# Antibody variants against the Tol-pal system-associated acyl-CoA thioesterase

Target, the Tol-pal system-associated acyl-CoA thioesterase from Pseudomonadota: MNDFIWPIRVYYEDTDAGGIVHHANYVKFLERTRLEWLRQHGIELTQLKQQYHLIFVIRQLTINYLKPAFLDDIVHITVNLSKLGKASMTITQQVSRNKEILCTATVKIALVNSIDKRPQAIPPELLKILTQ

Starting antibody Fv, numbered sequentially along each chain: VH: QVQLVQSGAEVKKPGASVKVSCKGSGYNFNYAWIHWVRQAPGQRLEWIGEILPATDDTYYNQKFKGRVTLTVDISASTAYMELSSLRSEDTAVYYCARPLGGKNFADVLGVWGQGTLVTVSS VL: DVVMTQSPLSLPVTPGEPASISCRSSQSNRLRLSKNNLNWYLQKPGQSPQLLIYGVSNRASGVPDRFSGSGSGTDFTLKISRVEAEDVGVYYCMQAQPTTVTFGQGTKVEIK

This is the structural model for those sequences.
């Protein structure tokens, strides 16, 4: 399936004194892109919580920082659903500038009921939306 | 190009079982639902069920629950529909189908197999 | 259980005439996240069904613009602005719910 891609412009606030994107801000870029991936499916986190009492919890985040991003860069960030479990998913993401890969990530996400905090199976409707 | 190719026609006796195959190509088999739909001679389309290969999540039309089993072989990119305790009323063309895909369009059956005629006769 | 009711069940037409097929669902869709789960299929004689319209009003790739879909709630309509000989066959509406799919009875369109 085609990867979802989202552009993010690097602003001054995203950089450190050296003019390079601080490593922690890649985590924010990756997360924002996952939320836009859900939004392009017509889904928002508030909707999932209201309709299904469903929230996402990050269980593991692995990031490889390969090359720096700079102020005023436009980076493109992918989302690829690489594995689906009953109450979990694994997403791979790449951050690039033009064709140059700057950062790679693997995100393991658990689906949890917001009320009892226990694992919650992916609702059938959501499962069908995410596999389109 | 996305294709679904089904196994050939079958003739069965009442009480037997049949297993129809559906091989998918041209797409990521793991993350597309496979639906099964049948049509008895002169009758409407009737949905049997669906399976997601990646998770083995399976939903059945209650009419067939207990007699139908949907399975997949991911390494062969092939889905199977097995119907047991066959009766003459099960004589039909059996189709597999998969969703077209896209935003907010769950269960939009955009690609269909060629159909498999199953004849149940005494 | 959802029941899909089509009207008419038989529709003889003359080429060049408009045609209209009604579809009514016994229940509104139970989707919480998705929009529009009403689709139309054509089964030409001797063929597998083919998708015509998805999401109430979206034409599938390669479907001529003489086909249009409309509706909301429980009431939906497929229109053919000018019927051609190749349009003969059985038209089915279909509604998807989270774990079930239900087809209408079909409307047989045939040349007078």
């Amino acid at each position: 399936m085609n990867d979802f891609i989202w552009p993010i412009r690097v602003y001054y606030e995203d950089t450190d004194a050296g003019g390079i994107v601080h490593h922690a801000n890649y985590v924010k870029f990756l997360e924002r892109t996952r939320l836009e991936w859900l939004r392009q499916h017509g889904i928002e986190l508030t909707q999932l919580k209201q309709q299904y009492h469903l929230i996402f919890v990050i269980r593991q985040l692995t990031i490889n920082y390969l090359k720096p991003a700079f102020l005023d860069d436009i980076v493109h960030i992918t989302v690829n659903l690489s594995k689906l479990g009953k109450a979990s998913m694994t997403i791979t993401q790449q951050v690039s500038r033009n064709k140059e890969i700057l950062c790679t990530a693997t995100v393991k996400i658990a689906l949890v009921n917001s009320i009892d905090k226990r694992p919650q199976a992916i609702p059938p409707e959501l499962l069908k939306i995410l596999t389109q | 190009q996305v294709q679904l190719v089904q196994s050939g026609a079958e003739v069965k006796k009442p009480g037997a079982s049949v297993k129809v195959s559906c091989k998918g190509s041209g797409y990521n088999f793991n993350y597309a639902w496979i639906h099964w739909v049948r049509q008895a001679p002169g009758q409407r389309l009737e949905w049997i069920g669906e399976i997601l290969p990646a998770t083995d999540d399976t939903y059945y039309n209650q009419k067939f629950k207990g007699r139908v089993t949907l399975t997949v072989d991911i390494s062969a990119s092939t889905a199977y529909m097995e119907l047991s305790s066959l009766r003459s009323e099960d004589t039909a063309v059996y189709y597999c189908a998969r969703p077209l895909g896209g935003k907010n369009f769950a269960d939009v059956l955009g690609v269909w197999g060629q159909g498999t005629l199953v004849t149940v006769s005494s | 259980d959802v029941v899909m009711t089509q009207s008419p069940l038989s529709l003889p037409v003359t080429p060049g005439e408009p045609a209209s097929i009604s579809c009514r669902s016994s229940q509104s869709n139970r989707l919480r996240l998705s929009k529009n789960n009403l689709n139309w299929y054509l089964q030409k004689p001797g063929q597998s069904p083919q998708l015509l319209i998805y999401g109430v009003s979206n034409r599938a790739s390669g479907v001529p613009d003489r086909f249009s879909g409309s509706g909301s709630g429980t009431d939906f309509t497929l229109k053919i602005s000018r019927v051609e000989a190749e349009d003969v066959g059985v038209y089915y509406c279909m509604q998807a719910q989270p774990t079930t799919v239900t087809f209408g009875q079909g409307t047989k369109v045939e040349i007078k």

Every structure and every effect on binding described here is predicted by computation, not measured.

## Design 1: heavy-chain D57->T

Heavy-chain D57->T, in CDR-H2, is predicted to improve binding greatly. The aspartate forms a salt bridge with target K86 and rests against target L127. Threonine keeps only the L127 contact, while nearby heavy-chain T55 settles against target G85 and K86. A neutral, partly nonpolar side chain may suit the leucine well enough to outweigh the lost charge pair. This variant becomes the working design.

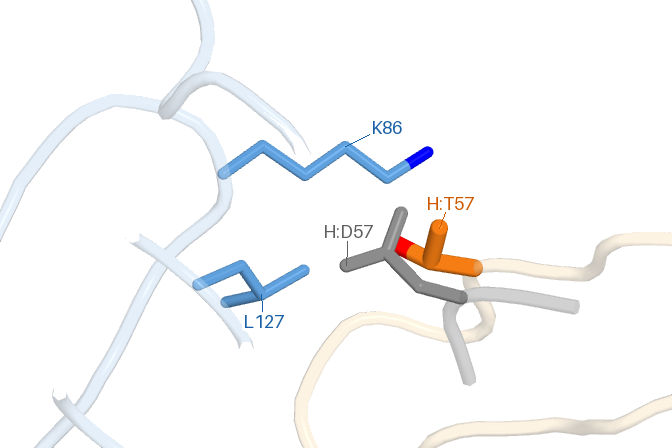
Heavy-chain D57->T beside target K86 and L127, with the old side chain gray, the new one orange and target residues blue. Only one of the repeated predictions is pictured each time, with dashes for its possible hydrogen bonds; the text follows the consensus of the predictions, so the two can differ.

## Design 2: heavy-chain E50->R

With heavy-chain E50->R, also in CDR-H2, the modelled interaction gets much weaker. The glutamate makes a salt bridge with target K128. The arginine cannot be placed reliably, so its contacts are unknown, but a positive charge facing that lysine would plausibly turn attraction into repulsion. The working design keeps E50.

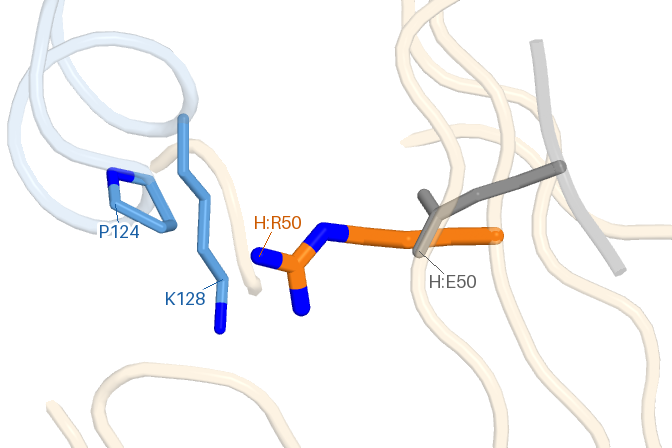
Heavy-chain E50->R with target P124 and K128.

## Design 3: heavy-chain A106->R

The predicted effect of heavy-chain A106->R, in CDR-H3, is negative. Alanine touches only target K128, whereas arginine also reaches target I129 and Q132, hydrogen bonding to the latter. These added contacts do not explain the decline. The cost may lie in bringing a positive charge close to K128, and the swap is dropped.

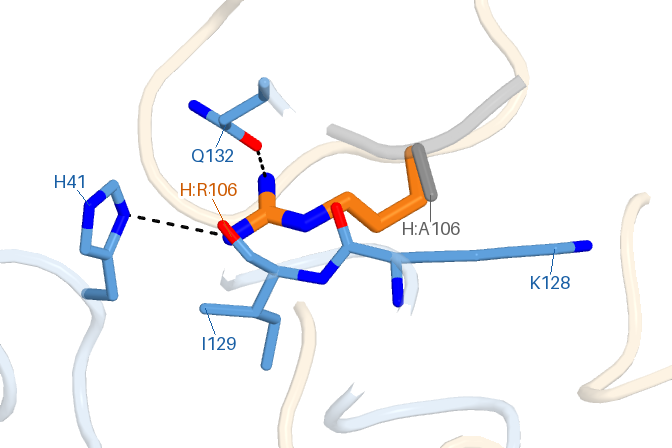
Heavy-chain A106->R among target H41, K128, I129 and Q132.

## Design 4: heavy-chain G102->K and A106->I

Combining heavy-chain G102->K and A106->I in CDR-H3 is expected to give a stronger binder. Position 102 only grazes target Q132, as either glycine or lysine. Isoleucine at 106 keeps the contact with target K128 and extends to I129 on the same helix. Unlike arginine, it adds nonpolar surface without charge, which is a plausible source of the gain, although neither swap is tested alone. Both enter the working design.

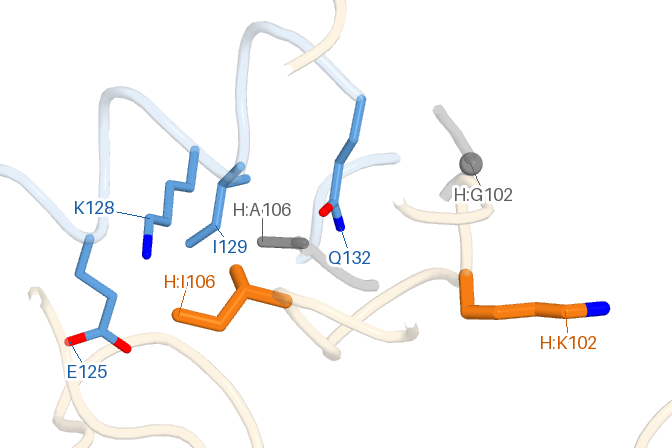
Heavy-chain A106->I and G102->K with target E125, K128, I129 and Q132.

## Design 5: heavy-chain Y31->S and K102->N

Heavy-chain Y31->S in CDR-H1 and K102->N in CDR-H3 are together predicted to impair binding. Tyrosine lies against target L84 and hydrogen bonds to the backbone of target S82. Serine loses that hold on the strand and merely brushes target M1 and T131. Position 102 stays at the fringe of target Q132. Losing the tyrosine seems the likelier cause, though the effects cannot be separated. Neither swap is kept.

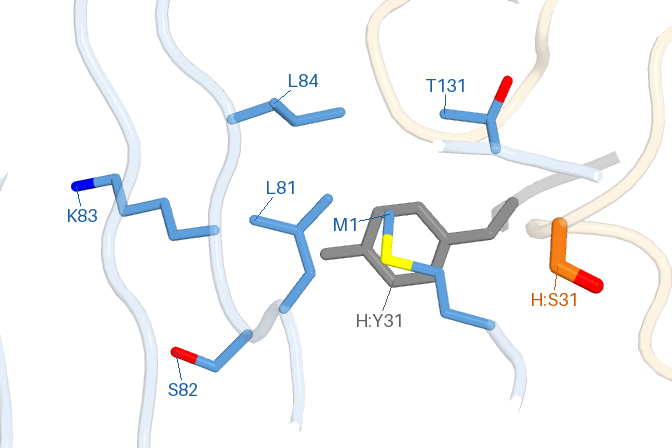
Heavy-chain Y31->S near target L81 to L84, M1 and T131.

## Design 6: heavy-chain T55->H

Heavy-chain T55->H, in CDR-H2, leaves the modelled interaction about as strong as before. Threonine leans on target L84. Histidine does too, while adding target G85 and L127 and a hydrogen bond to the G85 backbone. The extra contacts bring no clear benefit, perhaps because a polar ring must shed water to make them. The working design retains T55.

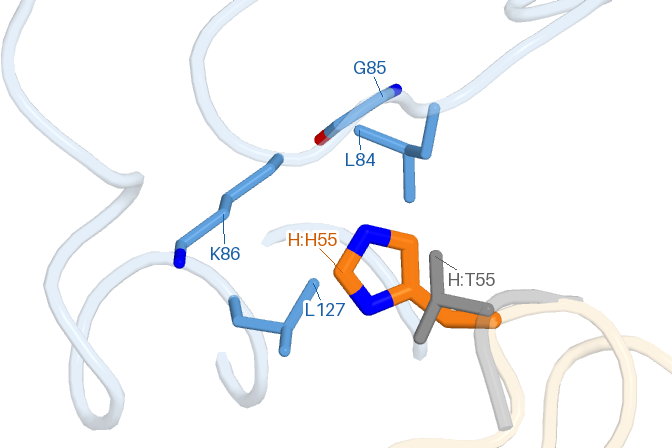
Heavy-chain T55->H beside target L84, G85, K86 and L127.

## Design 7: heavy-chain F105->L

For heavy-chain F105->L, in CDR-H3, the predicted effect is neutral. Both residues hydrogen bond to target Q132 through their own backbone. Such a bond does not need an aromatic ring, which probably explains why leucine serves equally well. Phenylalanine stays.

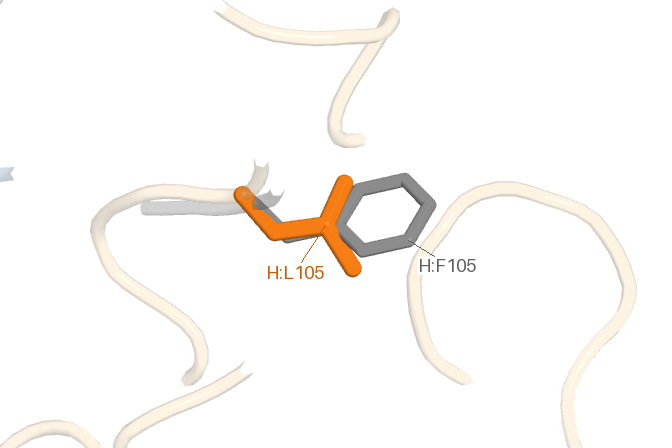
Heavy-chain F105->L, with no target residue close enough to be drawn.

## Design 8: light-chain Q97->Y

Light-chain Q97->Y, in CDR-L3, is expected to make neither a stronger nor a weaker binder. Glutamine has only glancing contact with target K128, and tyrosine does no more. The larger side chain apparently finds no surface to use, so the working design is unchanged.

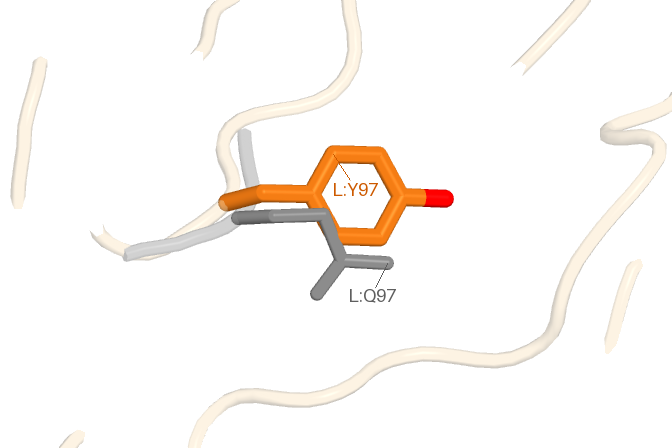
Light-chain Q97->Y, with no target residue near enough to appear.

## Design 9: heavy-chain L52->T and G101->H

Predicted binding holds roughly steady with heavy-chain L52->T in CDR-H2 and G101->H in CDR-H3. Leucine sits against target L127 and T131, whereas the shorter threonine scarcely reaches T131. Histidine at 101 makes fuller contact with target Q132 than glycine does. Elsewhere, light-chain L33 gains a backbone hydrogen bond to target Q47, and heavy-chain Y31 slips off target L84. Gains and losses may cancel, and neither swap is carried forward.

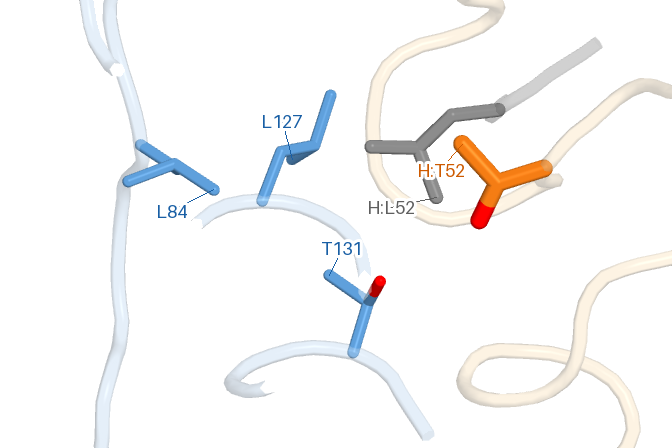
Heavy-chain L52->T with target L84, L127 and T131.

## Design 10: heavy-chain L100->I and light-chain L33->I

Pairing heavy-chain L100->I in CDR-H3 with light-chain L33->I in CDR-L1 has little predicted effect. Heavy-chain position 100 hardly meets target Q132 in either form. Light-chain L33 nestles among target I43, Q47, L48, Y52, E125, L126 and I129, a largely nonpolar patch spanning two helices. Isoleucine retains only Y52, E125 and I129, along with the backbone hydrogen bond to E125. The contacts do not explain why this smaller footprint is tolerated. Both leucines remain in the working design.

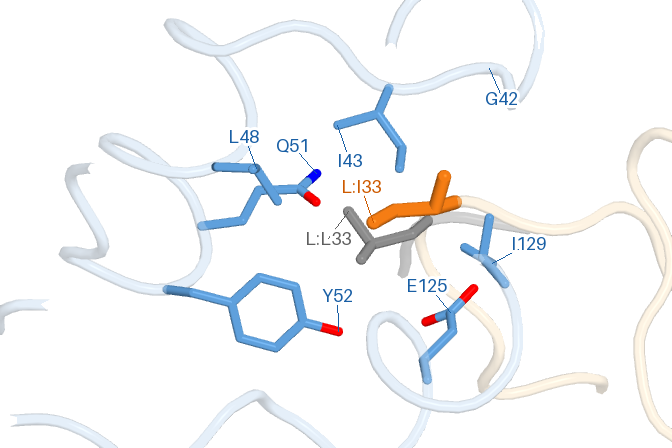
Light-chain L33->I amid target residues including I43, L48, Y52, E125 and I129.

## Design 11: light-chain R32->K

After light-chain R32->K, in CDR-L1, the modelled interaction is essentially unchanged. Lysine preserves the contacts with target Q51 and Y52 and the backbone hydrogen bond to target E125. It loses arginine's hydrogen bond to the Q51 backbone, which suggests that this bond contributes little. The swap is not adopted.

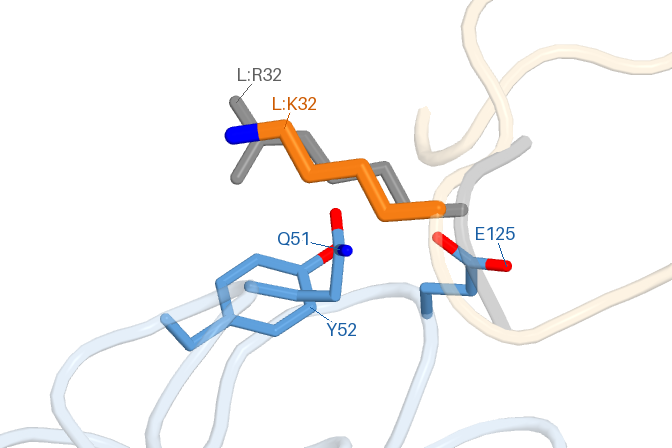
Light-chain R32->K next to target Q51, Y52 and E125.

## Design 12: heavy-chain Y31->F and light-chain R32->P

With heavy-chain Y31->F in CDR-H1 and light-chain R32->P in CDR-L1, the modelled interaction gets stronger. Phenylalanine gives up tyrosine's hydrogen bond to target S82 and its contact with L84, lying instead along target L81, S82 and K83. Proline stays against target Q51 and Y52 but lacks arginine's hydrogen bonds to Q51 and E125. Light-chain P98 also gains contact with target P124 and E125.

The aromatic ring may fit the strand better without its hydroxyl, or proline may stiffen its loop in a useful shape. Neither swap can be credited alone, and both join the working design.

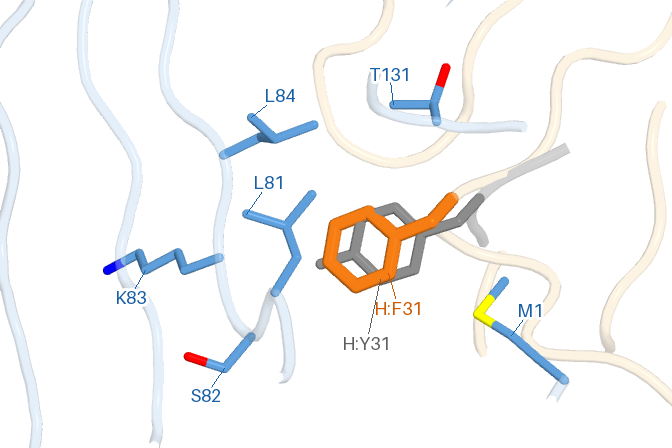
Heavy-chain Y31->F near target L81 to L84, M1 and T131.

## Design 13: heavy-chain L52->W

Heavy-chain L52->W, in CDR-H2, is expected to yield a weaker binder. Tryptophan touches target L127 and T131 just as leucine does, while heavy-chain F31 loses contact with target L81. The bulky ring gains no new partner and may crowd its neighbors. Leucine is retained.

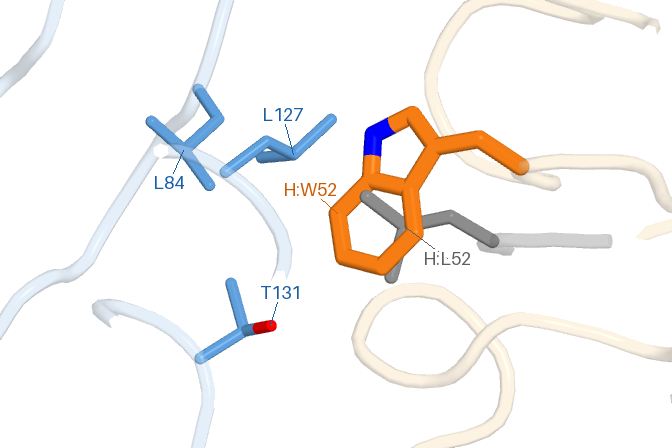
Heavy-chain L52->W with target L84, L127 and T131.

## Design 14: heavy-chain D107->L and light-chain L33->V

Heavy-chain D107->L in CDR-H3 comes with light-chain L33->V in CDR-L1, and the predicted effect is negative. The aspartate forms a salt bridge with target K128 and a backbone hydrogen bond to target Q132, whereas leucine makes no lasting contact. Heavy-chain F105 also loses its bond to Q132.

On the light chain, valine gives up the patch between the helices and the backbone bond to target E125, touching only target G42. The lost charge pair, the lost nonpolar contact or both could be responsible. The working design takes neither swap.

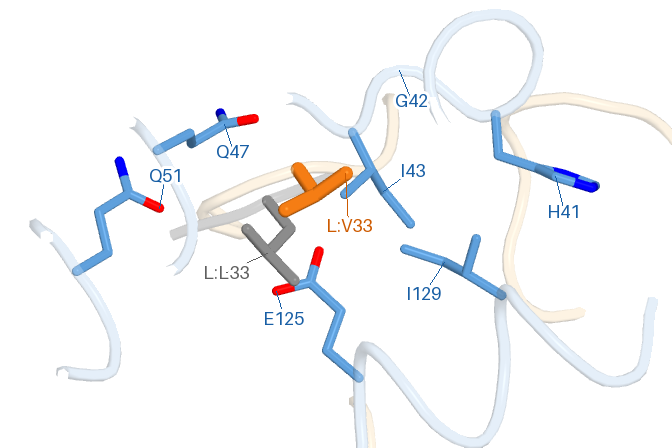
Light-chain L33->V with target residues including G42, I43, Q47, E125 and I129.

## Design 15: heavy-chain L100->F

Heavy-chain L100->F, in CDR-H3, is predicted neither to improve nor to impair binding. Like leucine and isoleucine, phenylalanine only skims target Q132. The shape of this nonpolar side chain seems to matter little to the target, and L100 stays.

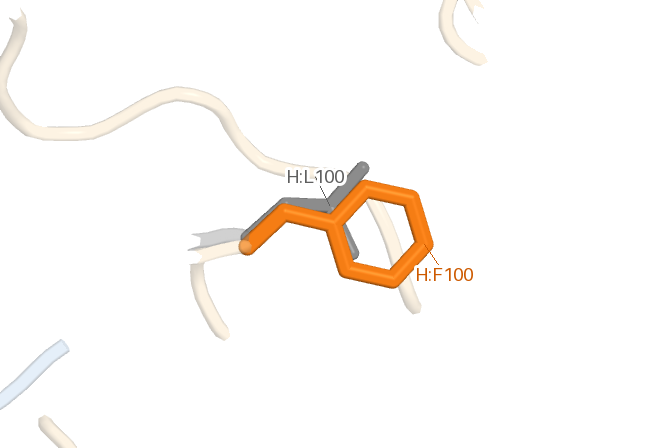
Heavy-chain L100->F, with no target residue within drawing range.

## Design 16: heavy-chain Y59->L

A variant with heavy-chain Y59->L, in CDR-H2, is expected to bind about as well as the working design. Either side chain rests on target P124, so an aliphatic group appears able to stand in for the ring. Other contacts shift without clear net cost: heavy-chain W33 loses its hydrogen bond to target T131, light-chain P98 leaves target P124 and E125, and light-chain L33 reaches target Q51. The swap is set aside.

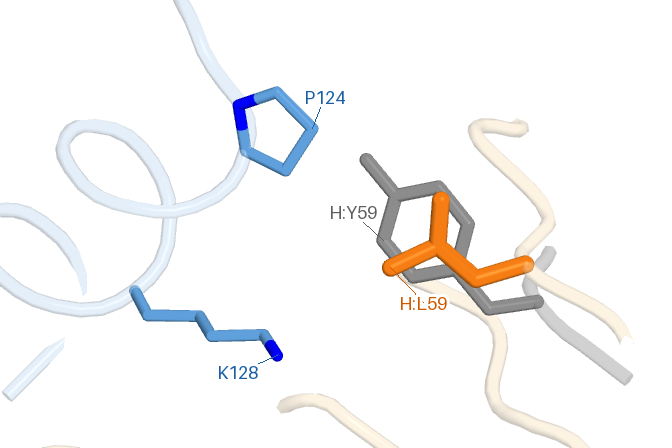
Heavy-chain Y59->L beside target P124 and K128.

## The final design

Design 12 is the best overall, with a confidently modelled interface and much stronger predicted binding than the start. It carries heavy-chain Y31->F, D57->T, G102->K and A106->I, plus light-chain R32->P.

Final sequence: VH: QVQLVQSGAEVKKPGASVKVSCKGSGYNFNFAWIHWVRQAPGQRLEWIGEILPATDTTYYNQKFKGRVTLTVDISASTAYMELSSLRSEDTAVYYCARPLGKKNFIDVLGVWGQGTLVTVSS VL: DVVMTQSPLSLPVTPGEPASISCRSSQSNRLPLSKNNLNWYLQKPGQSPQLLIYGVSNRASGVPDRFSGSGSGTDFTLKISRVEAEDVGVYYCMQAQPTTVTFGQGTKVEIK

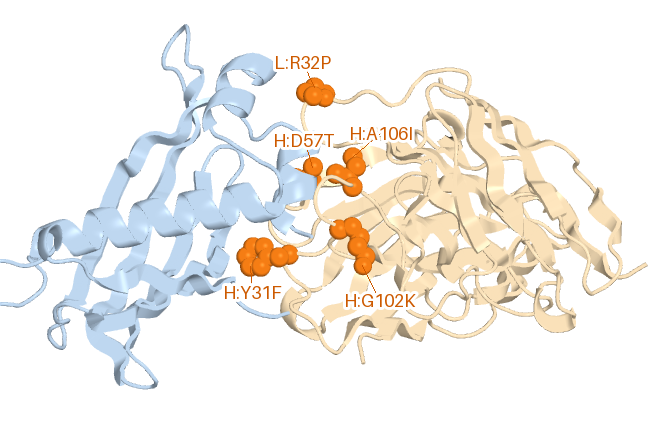
The whole final complex, with the target pale blue, the antibody pale orange and side chains that differ from the start as orange spheres.

## What this target wants from a binder

The predictions favor acidic partners for target K128, supplied by heavy-chain E50 and D107. Nonpolar side chains cover the same helix: heavy-chain W33 and I106 meet K128, and heavy-chain L52 meets target L127 and T131. Beside L127, heavy-chain position 57 does far better with threonine than with aspartate.

On the target strand from L81 to L84, the favored designs place an aromatic ring at heavy-chain position 31. Between the target's helices, they use leucine at light-chain position 33, with isoleucine tolerated. That residue is flanked by light-chain P32, favored together with heavy-chain F31, and by light-chain S34, which hydrogen bonds to target E125.

The predictions argue against arginine near target K128 and tryptophan at heavy-chain position 52. Paired swaps also caution, less decisively, against serine at heavy-chain 31, leucine at heavy-chain 107 and valine at light-chain 33. The swaps tried at heavy-chain 55, 59, 100 and 105 and light-chain 97 make little difference. Overall, suitable charge and size appear to count for more in predicted binding than simply adding hydrogen bonds.